# Mutating a nanobody against 3-isopropylmalate dehydratase

The target was 3-isopropylmalate dehydratase from Bacteroidota.

Target sequence: MYVRDLNGQQIEVTNLDQAIKQTGLFKEYSHKDESFSEFDKKQKAYWADMYEKLVALKERLSPH

Starting nanobody: QVQLQESGGGLVQPGGSLRLSCTASESILNFYAMGWYRQISGKERELVARIIIESGSLDYSDSVKGRFTITRDNTKNTVYLQMNSLKRGDTAVYYCNAQKKRFPLIAHIWGQGTQVTVSS

Here is the predicted structure of the unmutated complex.
């Protein structure tokens, strides 16, 4: 299973349910140190995009 | 961003040899896997040869076993594909590939591709 990430990179998904779970956690992560603020914004956007794509992929593969 | 630079492609007669090189812009010890895929015209991109970096395990497609050899030089961040006994069916664009693993996701990094043409 493959998706393209926010940067256009090809991402292989080896376990869809685990990928949804982990990206759901990653999209909420922030460092406590404020010097990471811009990094955290970019990472949150990246993982939120990935999470949405993986959820959509699961919807497409689910039987009625 | 990891960059992959391929070289060594070209035109060769059946039975000839070529050596492909791929150099990464960072240490290949940071990868899960590194190797070569090819795209024969009108077909999907397929694995040719791959090294699993940590274990050193080698994967070859059945169509190239015994003819192609993948090797690496960690100090140069480079993998090589020695292609011997080339056949017309080996004509393809050959792509270097590196994989970074963040379970359960694997990011694929691709080179630009190098043409290998086997023709008399």
């Amino acid at each position: 299973m493959y998706v393209r990430d926010l940067n256009g990179q090809q991402i292989e998904v080896t376990n869809l349910d685990q990928a949804i779970k982990q990206t759901g956690l990653f999209k909420e992560y922030s460092h406590k140190d404020e010097s990471f603020s811009e990094f955290d914004k970019k990472q949150k956007a990246y993982w939120a995009d990935m999470y949405e794509k993986l959820v959509a992929l699961k919807e497409r593969l689910s039987p009625h | 961003q990891v960059q992959l630079q391929e070289s060594g492609g070209g035109l060769v007669q059946p039975g000839g040899s070529l050596r492909l090189s791929c150099t990464a812009s960072e240490s290949i010890l940071n990868f899960y896997a590194m190797g070569w895929y090819r795209q024969i015209s009108g077909k999907e991109r397929e694995l040719v040869a791959r090294i699993i970096i940590e274990s050193g395990s080698l994967d070859y497609s059945d169509s190239v076993k015994g003819r192609f050899t993948i090797t690496r030089d960690n100090t140069k961040n480079t993998v090589y594909l020695q292609m011997n006994s080339l056949k017309r069916g080996d004509t393809a664009v050959y792509y270097c590939n590196a994989q970074k693993k963040r379970f359960p996701l694997i990011a694929h990094i691709w080179g630009q591709g190098t043409q290998v043409t086997v023709s008399s």

All structures and outcomes described here were predicted by a model, and none was measured in an experiment.

## The CDR3 loop and the target strand

The first mutant changed P to Q at position 104 and L to G at position 105, both in the nanobody's CDR3 (numbering is sequential along each chain). P104 had hydrogen-bonded through its backbone to target T14 and touched N15, Q18 and A19, while L105 had rested against target I11 and V13. The mutant ranked worse than the start. It could not be placed reliably on the target. Glycine removes a hydrophobic side chain and loosens the backbone, which may have mattered, but the two effects were not separated.

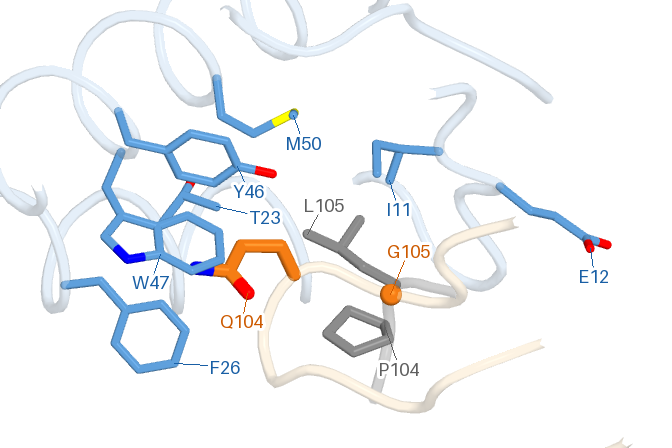
P to Q at position 104 and L to G at position 105, overlaid on the earlier pose, with old side chains gray, new ones orange and target residues, including I11, W47 and M50, blue. Each close-up shows one of several predicted models, with close polar atoms joined by dashes; a bond that most other predictions lack is treated as absent in the text.

Again from the start, L to F at position 105 was paired with I to L at position 106. Next to L105 and its hydrophobic contacts, I106 had lain against target E12 and T14, sharing a backbone hydrogen bond with E12. Predicted affinity fell sharply. No dependable pose emerged. The ring may have been too bulky, or leucine less suited to an extended backbone.

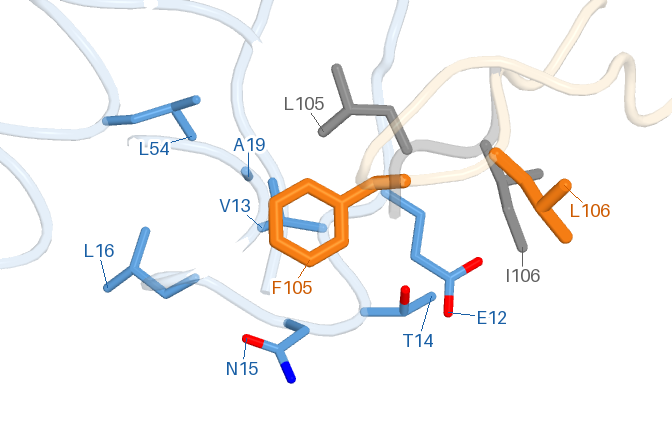
L to F at position 105 and I to L at position 106, overlaid on the earlier pose near target E12, V13 and T14.

I to Y at position 106, alone, put an aromatic residue at the site that had touched target E12 and T14. This was far inferior to the start by the score. The model settled on no clear arrangement. Isoleucine branches at its beta carbon and favors strand geometry, so it may have supported the backbone pairing with less bulk than tyrosine.

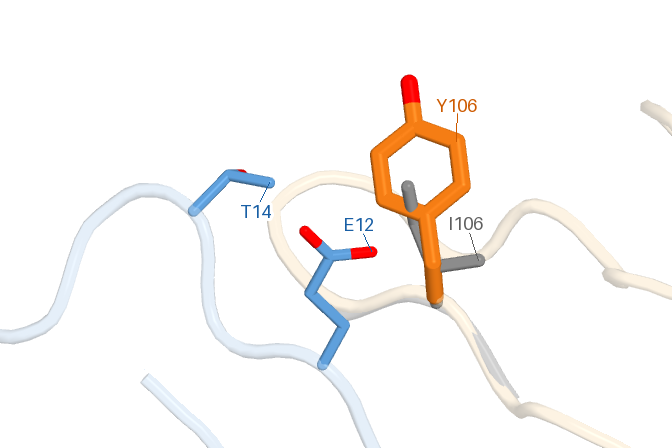
I to Y at position 106, beside target E12 and T14.

The next mutant combined R to L at position 102, where arginine had touched target F26, with I to M at position 106, opposite target E12 and T14. Predicted binding was much weaker than for the start. Its contacts were uncertain, though flexible methionine, like leucine and tyrosine, lacks isoleucine's beta branch.

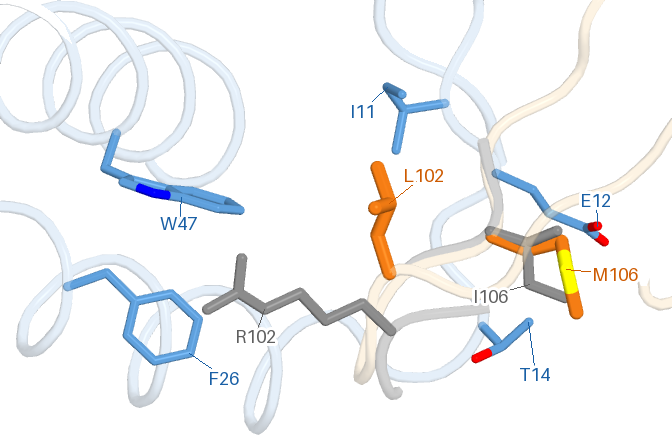
R to L at position 102 and I to M at position 106, with target E12, T14, F26 and W47.

L to W at position 105 enlarged the side chain that had met target I11 and V13. The modelled interface deteriorated relative to the start. With no trustworthy pose, crowding by the rigid indole was only a plausible explanation.

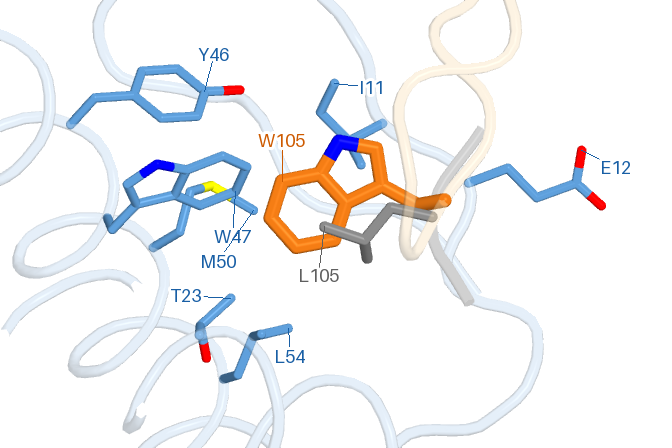
L to W at position 105, near target I11, W47 and M50.

H to D at position 108 altered a residue that had paired its backbone with target Q10 and hydrogen-bonded to E12. It ranked far worse than the start. The complex was poorly defined, but a carboxylate near target E12 would probably have replaced a hydrogen bond with charge repulsion.

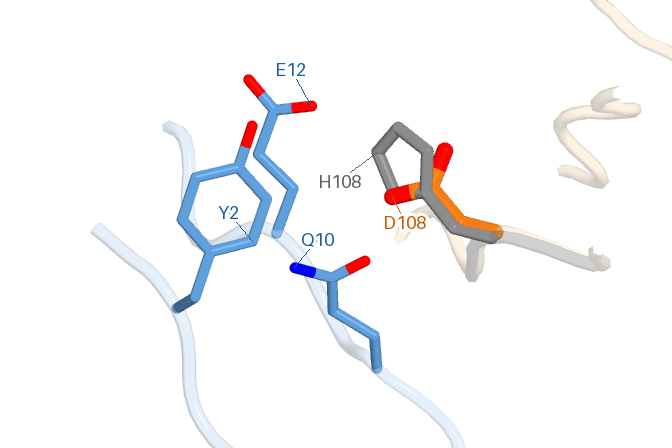
H to D at position 108, overlaid on the earlier pose near target Y2, Q10 and E12.

H to L at position 108 offered the same target partners, Q10 and E12, a nonpolar residue. Predicted affinity fell far below that of the start. Again the placement was unreliable. Since leucine is uncharged, repulsion could not explain both results here, and the likelier common cause was losing histidine's hydrogen bond to target E12.

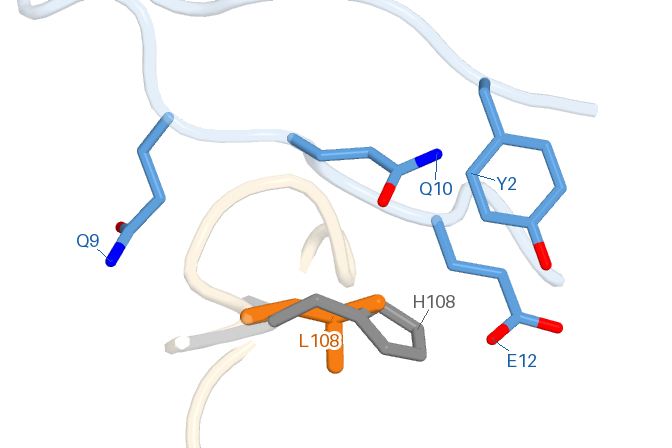
H to L at position 108, overlaid on the earlier pose near target Q9, Q10 and E12.

L to K at position 105 introduced a positive charge where leucine had contacted target I11 and V13. Against the start, predicted binding was much weaker. No convincing complex formed in the model, perhaps because burying a charge among hydrophobic side chains is costly.

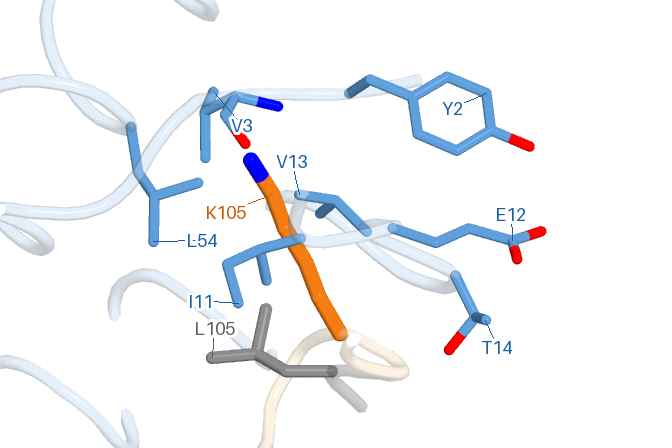
L to K at position 105, overlaid on the earlier pose near target I11, E12 and V13.

R to L at position 102 was then made alone, changing the neighbor of target F26. The mutant was inferior to the start by the score. Its pose was uncertain, but leucine may have lacked arginine's reach. The drop was smaller than when M106 accompanied it, suggesting that the methionine had carried its own cost.

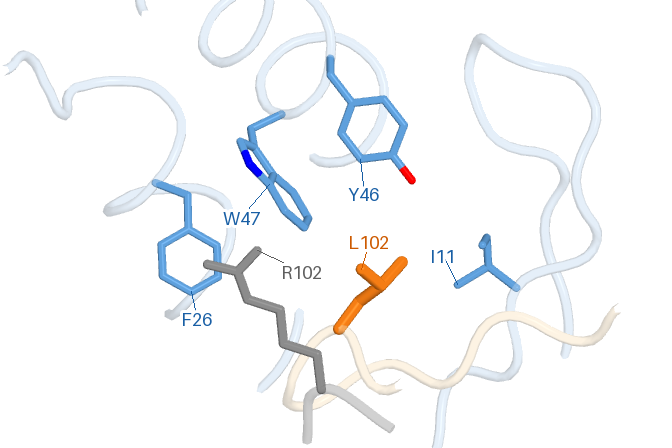
R to L at position 102, near target F26, Y46 and W47.

L to T at position 105 put a smaller, polar residue at the contact with target I11 and V13. The modelled interface deteriorated greatly, leaving the start as the best design so far. No contacts could be assigned with confidence. Threonine probably supplied too little nonpolar surface.

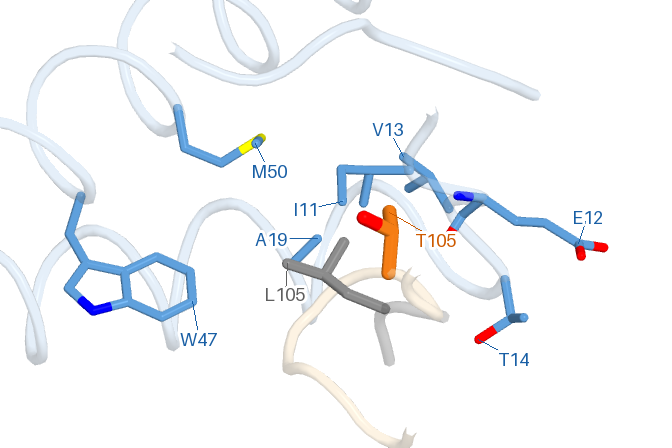
L to T at position 105, overlaid on the earlier pose near target I11, V13 and W47.

## The loop beside the target helices

P to A at position 104 removed the ring from the residue that had bonded to target T14 and touched N15, Q18 and A19. Predicted affinity rose, and this became the best design so far. A104 kept those interactions and added a backbone hydrogen bond to target Q22. Unlike proline, alanine has a backbone NH to donate, which may explain the gain. Nearby, binder F103 picked up target Q22, L105 reached target A19 and A107 met target Q9, while I106 lost its side contact with target E12.

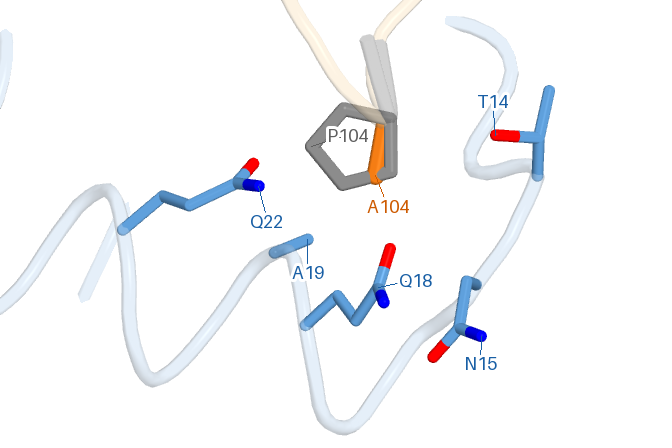
P to A at position 104, with target T14, Q18, A19 and Q22.

On that background came R to F at position 102, where the arginine now leaned against target W47. The mutant ranked better, and F102 was carried forward with A104. The phenylalanine touched both target F26 and W47, and binder L105 also reached W47, although the contacts of A104 with target N15 and L105 with target A19 disappeared. A broad ring probably bridged the two aromatics better than arginine or leucine, though leucine had been tried only alongside P104.

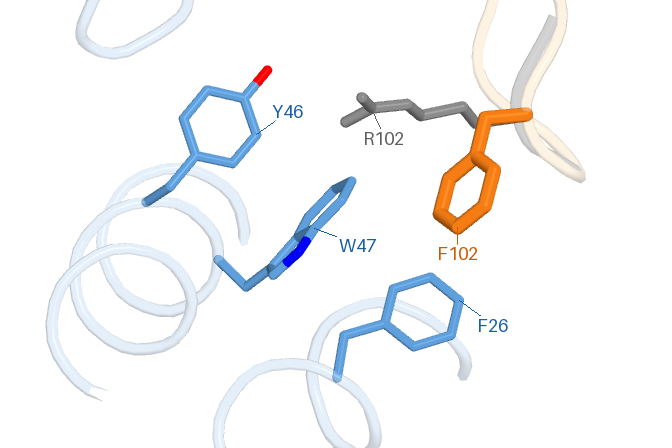
R to F at position 102, with target F26, Y46 and W47.

S to T at position 55 was next combined with F to Y at position 103. S55, in CDR2, had no persistent contact with the target, while F103 now lay against target Q22 and F26. Predicted binding was essentially unchanged from the best design so far, and the pair was not kept. T55 made no lasting contact either, and Y103 retained both partners, suggesting that the added hydroxyl was tolerated.

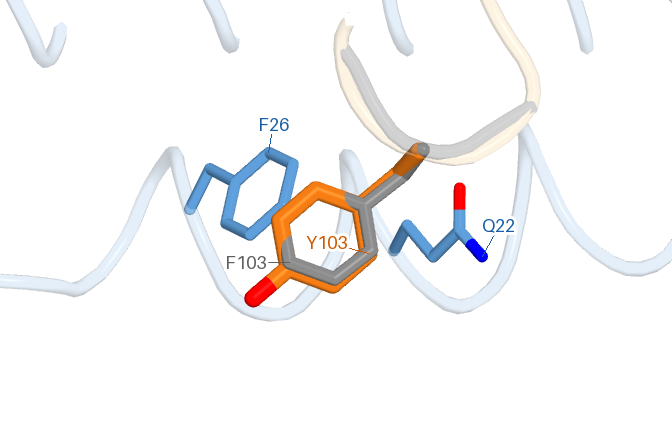
F to Y at position 103, beside target Q22 and F26.

F to T at position 103 exchanged the ring against target Q22 and F26 for a short polar side chain. By the score, it was far inferior to the best design so far. The model could no longer position the nanobody with confidence. Threonine presumably could not cover the helix surface as either aromatic residue had.

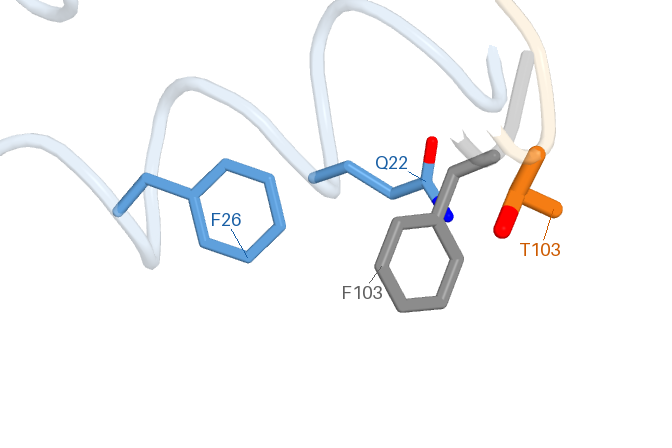
F to T at position 103, beside target Q22 and F26.

Another mutant joined I to Y at position 52, a CDR2 site without stable target contact, to F to Y at position 103, facing target Q22 and F26. Predicted binding was stronger, and both mutations entered the best design so far. Y103 touched the same partners and Y52 had no steady ones, so the contacts did not explain the gain. The earlier neutral pair containing Y103 hinted at a role for Y52, but neither mutation was tested alone.

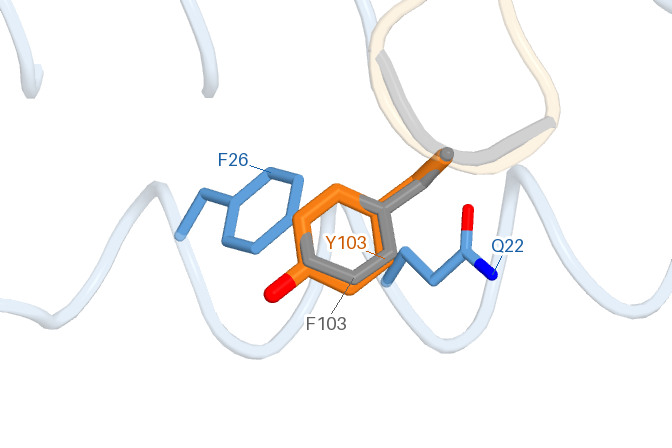
F to Y at position 103, with target Q22 and F26.

## Positions 105 to 107 along the strand

L to V at position 105 shortened the side chain that now contacted target I11, V13 and W47. Predicted affinity fell steeply from the best design so far. V105 reached only target I11, and binder F102 lost both target F26 and W47. Leucine's length thus seemed to support the neighboring aromatic contacts too. Together with the other substitutions here, this suggested a need for a particular shape as well as hydrophobicity.

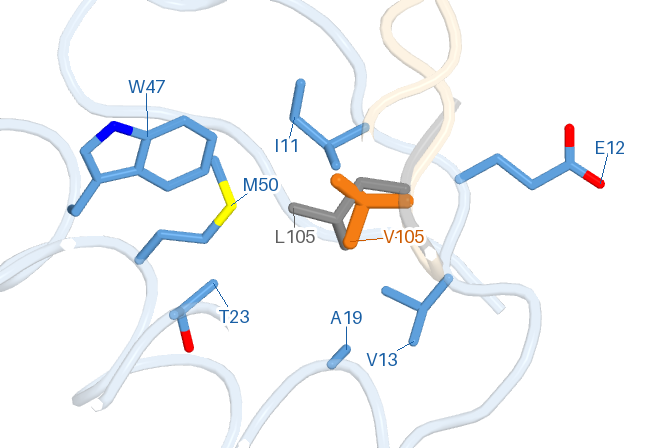
L to V at position 105, near target I11, V13 and W47.

I to H at position 106 was made together with A to P at position 107. I106 had paired its backbone with target E12 and touched E12 and T14, while A107 had rested against target Q9. The mutant ranked far worse than the best design so far. Its pose was unresolved. Proline may have distorted the paired strand, and histidine gave up the beta branch, but either could have been responsible.

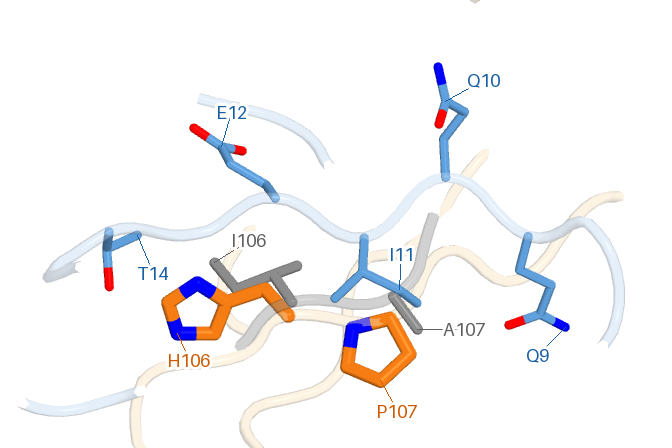
I to H at position 106 and A to P at position 107, with target Q9, Q10, E12 and T14.

## The whole interface

The best design overall carried I to Y at position 52, R to F at position 102, F to Y at position 103 and P to A at position 104. It ranked far better than the start, and its interface was predicted with confidence.

Final sequence: QVQLQESGGGLVQPGGSLRLSCTASESILNFYAMGWYRQISGKERELVARIYIESGSLDYSDSVKGRFTITRDNTKNTVYLQMNSLKRGDTAVYYCNAQKKFYALIAHIWGQGTQVTVSS

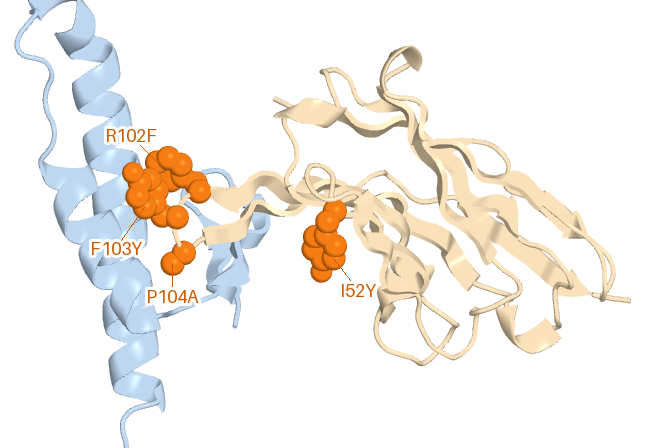
The final complex, with the target pale blue, the binder pale orange and side chains that differ from the start as orange spheres.

The predictions favored a CDR3 that ran along the target strand, with backbone hydrogen bonds from binder positions 104, 106 and 108 to target T14, E12 and Q10, respectively. Binder W110, never varied, also bonded to target Q10. Along this stretch they preferred alanine over proline at 104, leucine at 105 against target I11, V13 and W47, isoleucine at 106, and histidine at 108 as a partner for target E12. Beside the helices they favored aromatic rings: phenylalanine at 102 for target F26 and W47, and phenylalanine or tyrosine at 103 for target Q22 and F26. The contribution of binder Y52 remained uncertain.

The predictions argued against leucine at 102, a small polar residue at 103, smaller, aromatic or charged residues at 105, and acidic or aliphatic ones at 108. Every mutant that replaced I106 also ranked far worse, including the one with proline at 107.